A tryptophan in a loop, right beside a tyrosine, is the landmark of this binding site, which mixes aromatic rings with polar and charged side chains. The target is a sugar transferase from Campylobacterales, or possibly one domain of it.

Target sequence: MKKDKIQIAEHILQNCYWGNTTMTPGFIIEHINDKDFARTIFSAIFQNSLTMFEDLKIIDNEEWIKEFIISQNQRLGYHKRFYYEERLDELIAHYGIKDVGKRREVYPVI

The starting design is a 64-residue minibinder that meets the target with two helices: MIELTPEENQRYIALLGEIAEELEYEAREPGRSDETRKALRAKADTAYDLFAQAILRREEREAQ

Folding the sequences together gives this model.
């Protein structure tokens, strides 16, 4: 029974995307076990979700989540977004990540 | 009619994910107009859709 996962997928589409995507909740459920897809779902949640920890339950593999947090920490631009630094610190604390490394200074590619 | 190789498609998966993420960063930049934010976010959604298509292409090949 995956009703909780369907509800999470619906919430992600409504709150982490901007109304221009063709993805459905079923598409998210079908593909969430693909690591590359999960990474992009993590990114949307990280940037946009007001309830990150509930939405991240869509990803079953906690080791993937920790990996995505570490990767995001390495790519975060230090001059642009206090908002993203606080959110990242909350994730690091929540998942108990001890050695995240230093945040790199990365300018946006765009 | 030439299709993307699996390696080319995997590079598109990586690139599109990064592009969508960077567009979202740009949409949150202080001082941008609401019009600019909407345009950036619409482009981010487009990049996510193209990403989803690349995922589907990989899955179809793996099923063969």
């Amino acid at each position: 029974m995956k009703k909780d996962k369907i509800q999470i997928a619906e919430h992600i589409l409504q709150n982490c995307y901007w109304g221009n995507t063709t993805m459905t909740p079923g598409f998210i459920i079908e593909h969430i076990n693909d690591k590359d897809f999960a990474r992009t779902i993590f990114s949307a949640i990280f940037q946009n979700s007001l309830t990150m920890f509930e939405d991240l339950k869509i990803i079953d593999n906690e080791e993937w989540i920790k990996e995505f947090i570490i990767s995001q920490n390495q790519r975060l631009g230090y001059h642009k977004r206090f908002y993203y630094e606080e959110r990242l610190d909350e994730l690091i604390a929540h998942y108990g990540i001890k050695d995240v490394g230093k945040r790199r200074e990365v300018y946006p590619v765009i | 009619m030439i299709e993307l190789t699996p390696e080319e498609n995997q590079r598109y998966i990586a690139l599109l994910g990064e592009i969508a993420e960077e567009l979202e960063y740009e949409a949150r930049e202080p001082g941008r107009s609401d019009e600019t934010r909407k345009a950036l976010r619409a482009k981010a959604d487009t990049a996510y859709d193209l990403f989803a298509q690349a995922i589907l292409r990989r899955e179809e090949r793996e099923a063969q």

All structures and effects here are computed, and none has been confirmed by experiment. Each mutant is made from, and compared with, the best design so far, called the reference.

We begin with Q10R, on the binder's first helix, where glutamine hydrogen-bonds to target D36. Adding this edit should make binding much weaker. The mutant cannot be placed reliably on the target, so contacts offer no explanation. Notice that an opposite charge nearby does not guarantee a useful salt bridge.

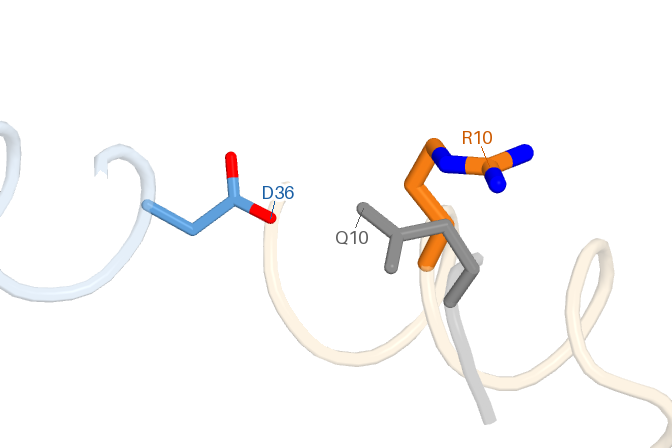
Q10R beside target D36, with the old side chain gray, the new one orange and the target blue. Here and below, any dashes link polar atoms that lie close in one sampled model; only those that persist from model to model count as bonds in the text.

L56D changes a second-helix leucine that rests against target F27. Carrying it, the binder is predicted to attach far less firmly. No dependable pose emerges, plausibly because a carboxylate is costly to bury against an aromatic ring.

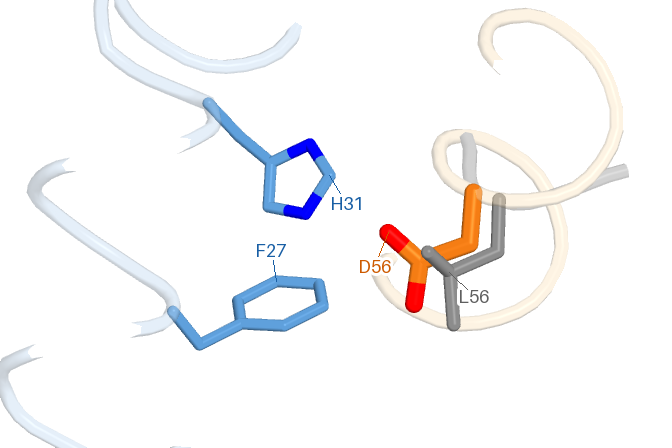
L56D, overlaid on the earlier design's pose, with target F27 and H31.

R41I replaces a second-helix arginine lying against the landmark tryptophan, target W18. The edit seems to hurt predicted binding badly, and the pose becomes uncertain. A short, branched side chain may be unable to follow the ring as arginine does.

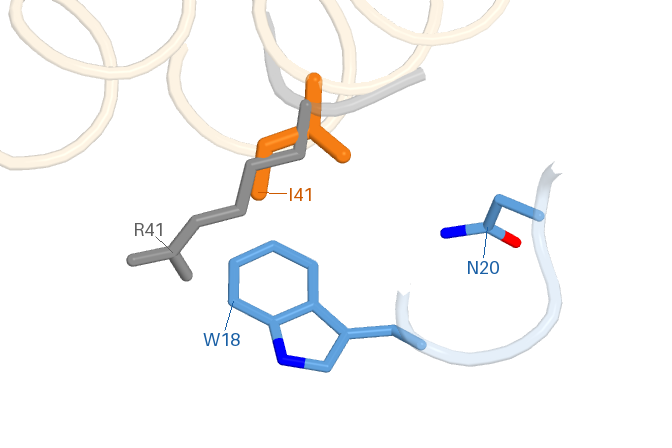
R41I with target W18 and N20.

R41Y offers target W18 an aromatic partner in place of the same arginine. The bottom line is much poorer predicted binding. Again the complex is unsettled, which suggests that a rigid ring cannot supply arginine's flexible reach or its charge.

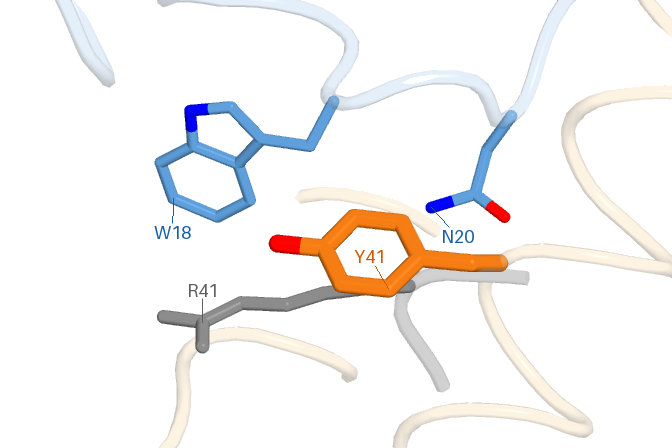
R41Y with target W18 and N20.

Y25E alters a first-helix tyrosine that leans on target Y84 and hydrogen-bonds to target Q72 and, through backbone, Q47. This mutant is likely to bind far less avidly than the reference. It finds no convincing placement, perhaps because glutamate cannot replace the ring's packing.

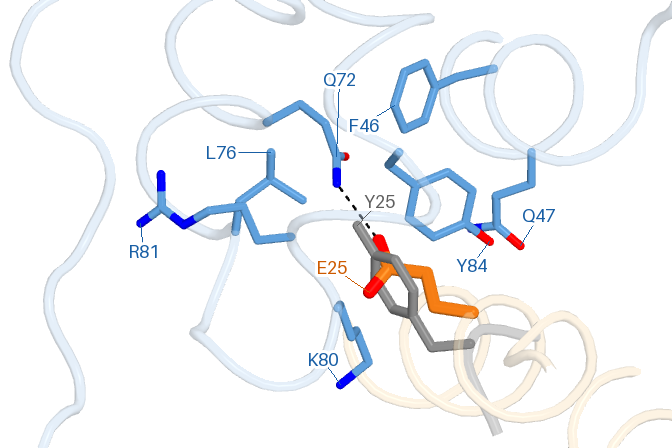
Y25E among target residues including Q47, Q72 and Y84.

Y48I exchanges a second-helix tyrosine that touches target Y17. Adding it should make binding tighter. Isoleucine keeps that contact and also reaches target T21 and M23, so a compact aliphatic group appears to fit this patch better. The mutant becomes the reference.

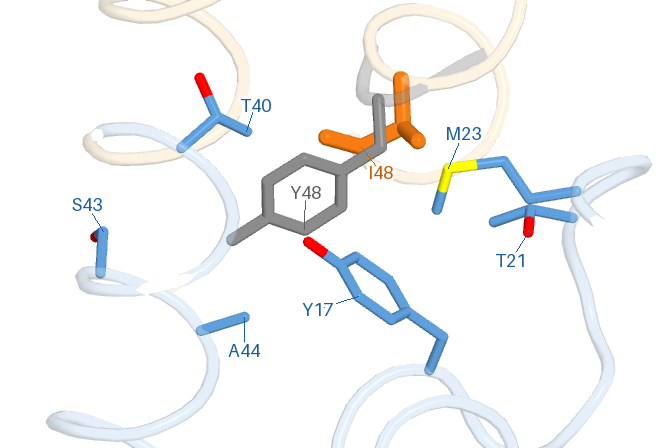
Y48I with target residues including Y17, T21 and M23.

I13H changes a first-helix isoleucine that sits against target D36. With histidine there, the binder is expected to attach less firmly. The new side chain has no lasting partner, and binder R58 loses its salt bridge to target D36, suggesting a disturbance that spreads around the aspartate.

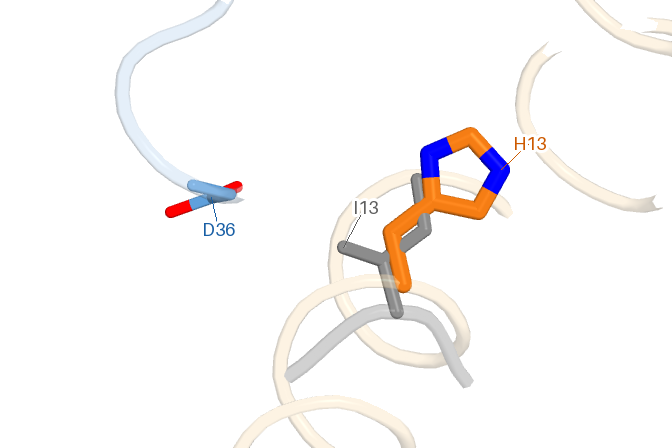
I13H beside target D36.

Y25R returns to the tyrosine, which now packs against target Q47, H79 and Y84 and hydrogen-bonds to Q72. The edit looks very harmful to modelled binding, and no trustworthy pose results. Since both charges fail here, the neutral ring is probably what matters.

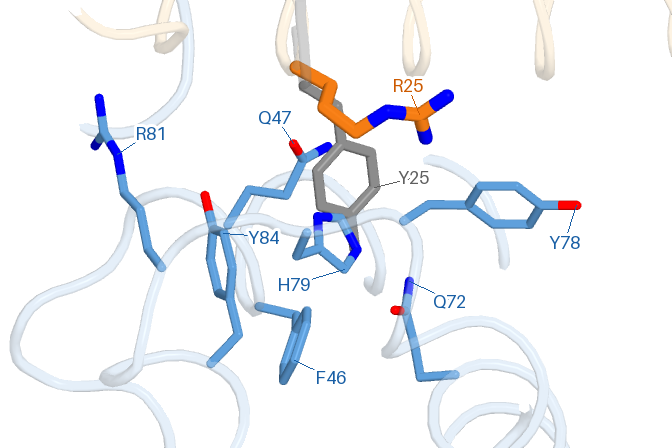
Y25R among target residues including Q47, Q72, H79 and Y84.

R41S puts a small polar residue where arginine meets target W18. The upshot is poorer predicted binding. Serine still touches the tryptophan but presumably covers less of it, and binder I48 loses contact with target T21.

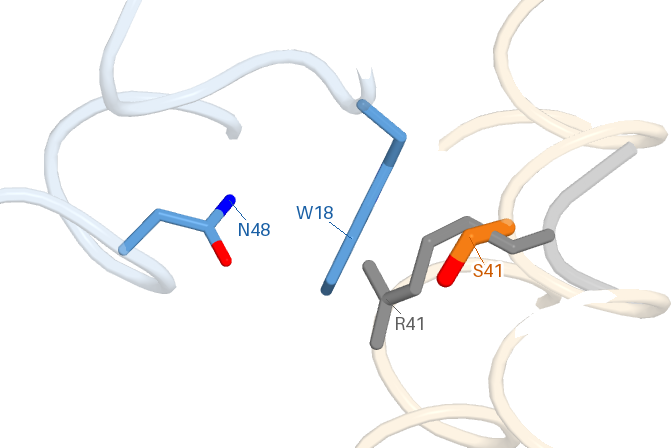
R41S with target W18 and N48.

I55V trims one carbon from a second-helix isoleucine resting on target H31. The mutant is likely to bind far less avidly than the reference. Its placement is too uncertain to explain so large an effect, though the packing here may need isoleucine's full length.

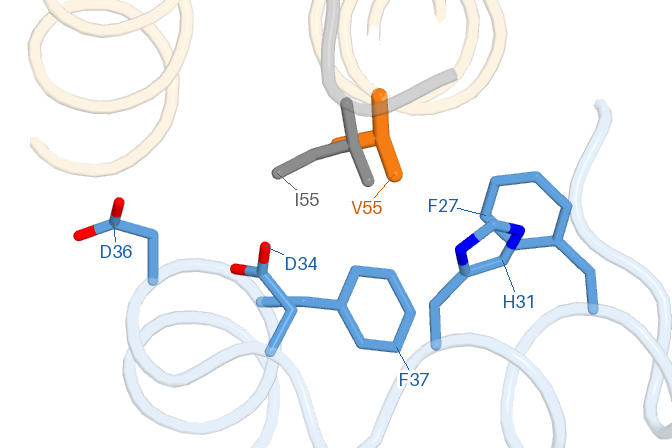
I55V with target residues including F27, H31 and F37.

A14E changes a first-helix alanine that has no persistent contact with the target. This edit should tighten binding. Glutamate has no such contact either, but binder E24 now packs against and hydrogen-bonds to target W18, while some other contacts lapse. The benefit looks indirect, and its cause is unclear. A14E joins Y48I in the reference.

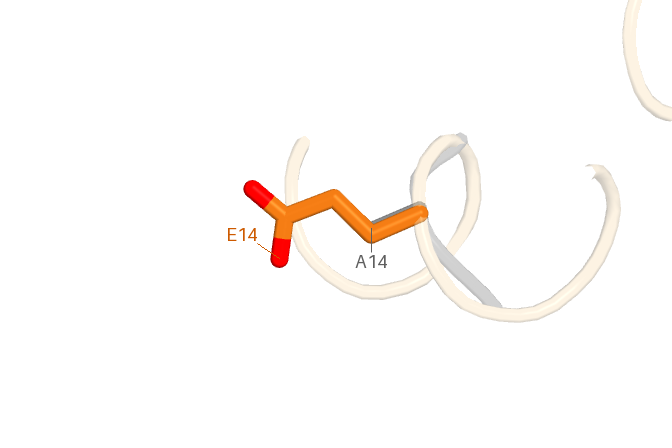
A14E, with no target residue near enough to draw.

D45G removes a second-helix aspartate that presses on target W18, N20 and T21 and hydrogen-bonds to that loop's backbone. Carrying glycine, the binder is predicted to attach more firmly. Glycine only grazes target N20 and T21, but elsewhere binder E22 gains a hydrogen bond to target H79, and binder P30 meets target R81. Losing the side chain may let the whole binder settle differently, or spare the cost of burying a charge. The reference is now A14E+D45G+Y48I.

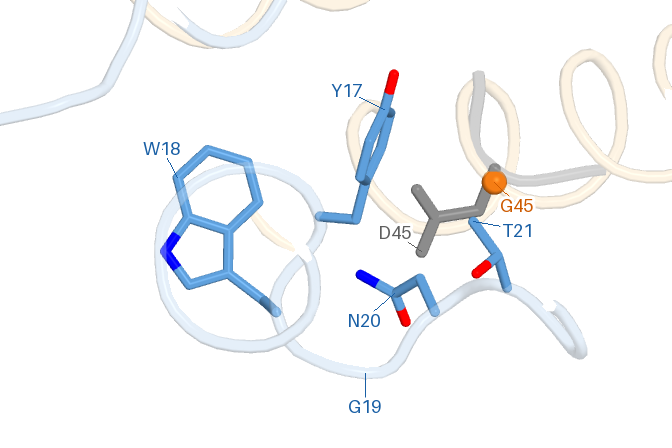
D45G against target Y17, W18, G19, N20 and T21.

I48N puts an amide in place of the isoleucine nestled among target Y17, T21 and M23. It seems to hurt predicted binding severely. Of those partners, asparagine retains only Y17. This supports the idea that the patch prefers a nonpolar side chain of the right shape.

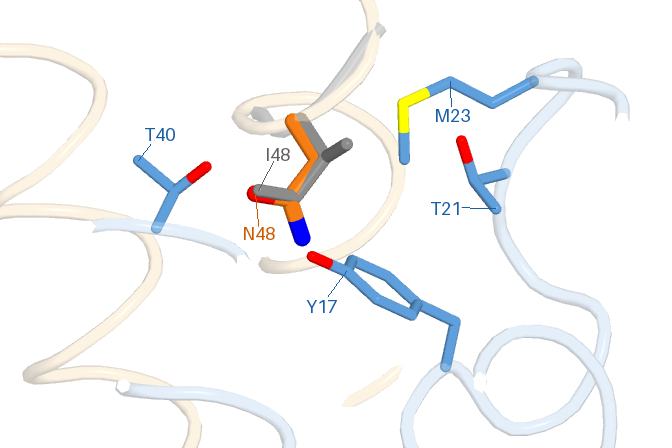
I48N with target Y17, T21, M23 and T40.

R58K changes an arginine, late in the second helix, that forms salt bridges with target D34 and D36. On balance, predicted binding is unaffected. Lysine makes both bridges, so either long cation appears to serve. The reference keeps arginine.

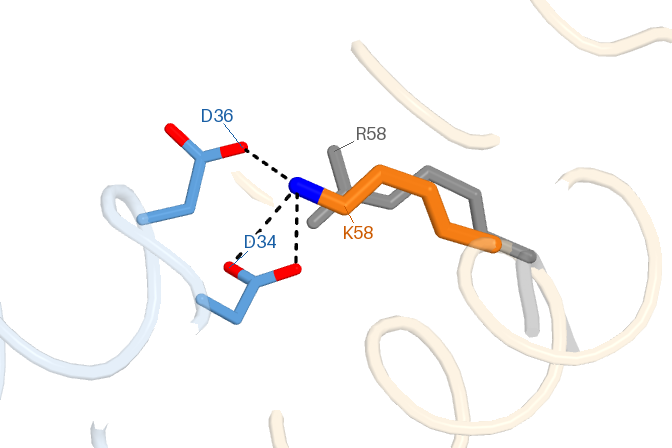
R58K with target D34 and D36.

E24N shortens and neutralizes a first-helix glutamate that hydrogen-bonds to target N48. The mutant is likely to bind about as well as the reference. Asparagine merely brushes target W18 and Q47, implying that the lost bond contributes little overall. The edit is not carried forward.

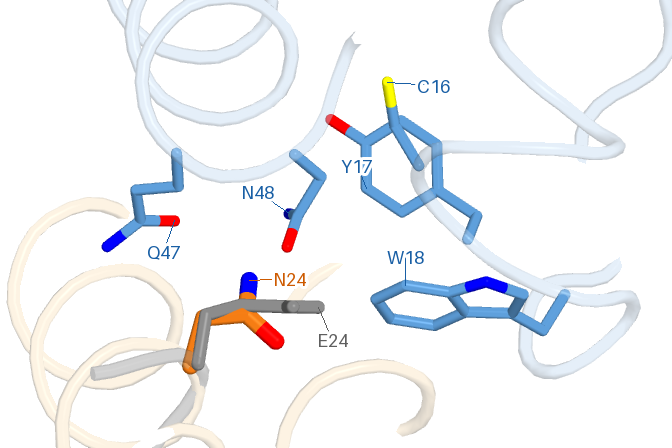
E24N with target residues including W18, Q47 and N48.

R41G strips away the side chain that lies on target W18. Adding this edit should weaken binding greatly. Glycine makes a backbone hydrogen bond to target N20, but the tryptophan contact is gone, and binder R28 comes away from target Y83 and Y84. Lost packing is the likely cause, perhaps compounded by a floppier helix.

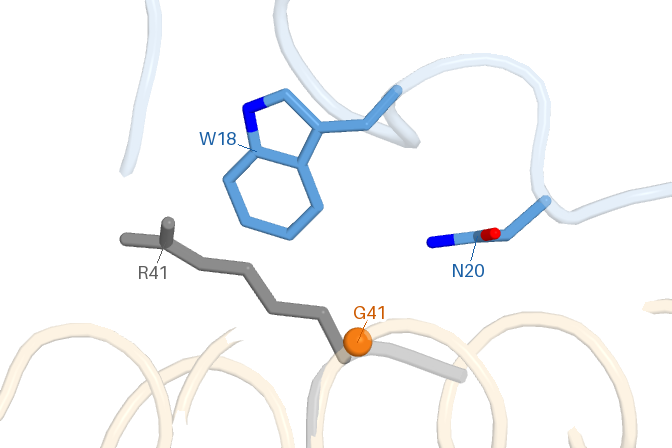
R41G with target W18 and N20.

R58N puts a neutral residue where arginine bridges target D34 and D36. With it, the binder is expected to hold less firmly. Asparagine engages neither aspartate. Set beside the lysine mutant, this points to a need for positive charge with enough reach.

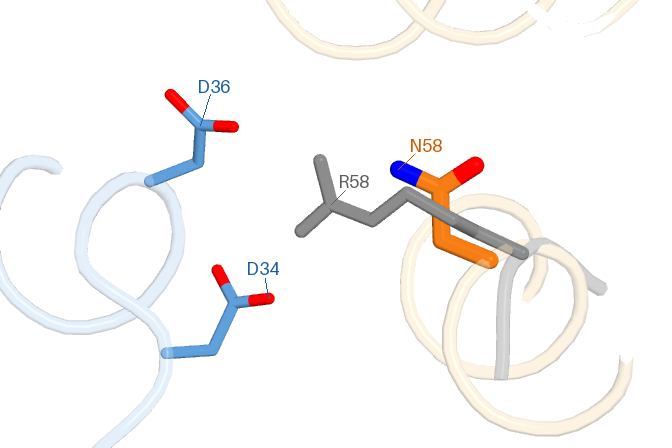
R58N with target D34 and D36.

G45Y installs a large ring where glycine skims target N20 and T21. Modelled binding appears to suffer greatly. Tyrosine contacts target Y17, W18, N20 and T21, yet binder R41 loses target W18, and binder R28 and P30 lose target R81. Bulk here probably props the binder out of position, so more local contact need not mean a better interface.

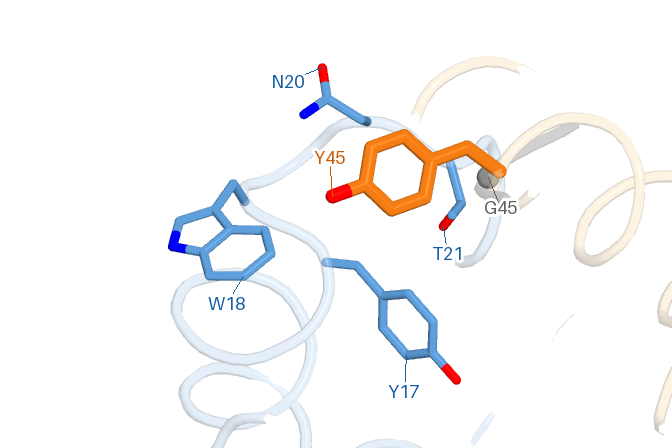
G45Y against target Y17, W18, N20 and T21.

R41V sets a small branched residue in place of the arginine on target W18. The net result is poorer predicted binding. Valine touches target W18 and N20, while binder R28 loses target Y83 and binder I48 loses target T21. As with serine, simply reaching the tryptophan seems insufficient.

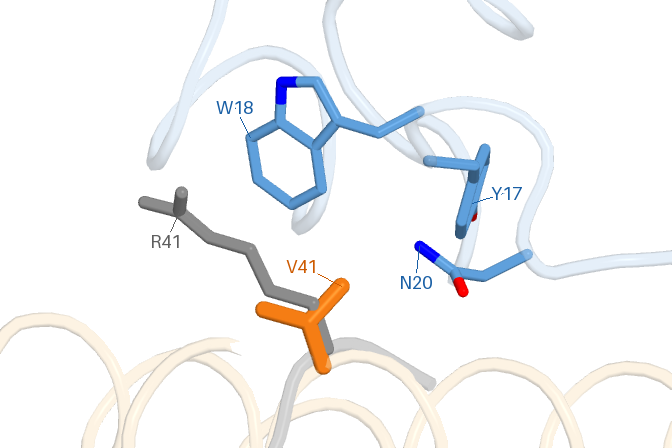
R41V with target Y17, W18 and N20.

The best design of the series is A14E+D45G+Y48I, which has a confidently modelled interface and is predicted to bind far better than the start.

Final sequence: MIELTPEENQRYIELLGEIAEELEYEAREPGRSDETRKALRAKAGTAIDLFAQAILRREEREAQ

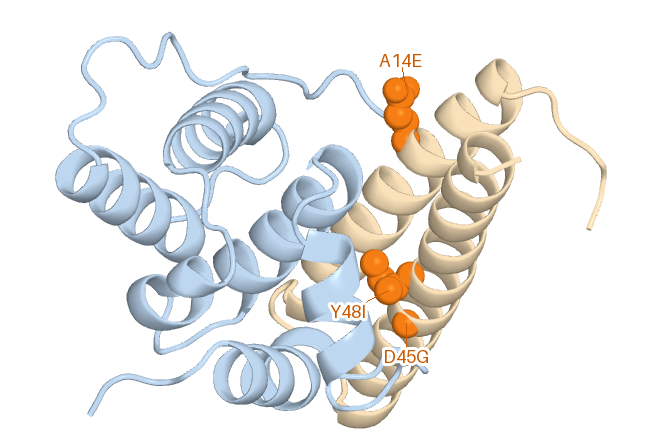
The final complex, with the target pale blue, the binder pale orange and the side chains that differ from the start as orange spheres.

What, then, does this target want? On the binder's first helix, the predictions favor glutamine at 10 and isoleucine at 13 beside target D36, and tyrosine at 25 against target H79 and Y84. They also favor glutamate at 14, apparently indirectly, while 24 tolerates asparagine. Binder E21 and R28 make extensive polar contacts around target Q47, although no mutant tests them.

On the second helix, the predictions favor arginine at 41 against target W18, glycine at 45 beside the same loop, and isoleucine at 48 among target Y17, T21 and M23. Further along, they prefer isoleucine at 55, leucine at 56 against target F27, and arginine or lysine at 58 for target D34 and D36. They argue against arginine at 10, histidine at 13, a charge at 25, replacing arginine at 41, bulk at 45, polar groups at 48 or 56, a shorter side chain at 55 and a short neutral one at 58.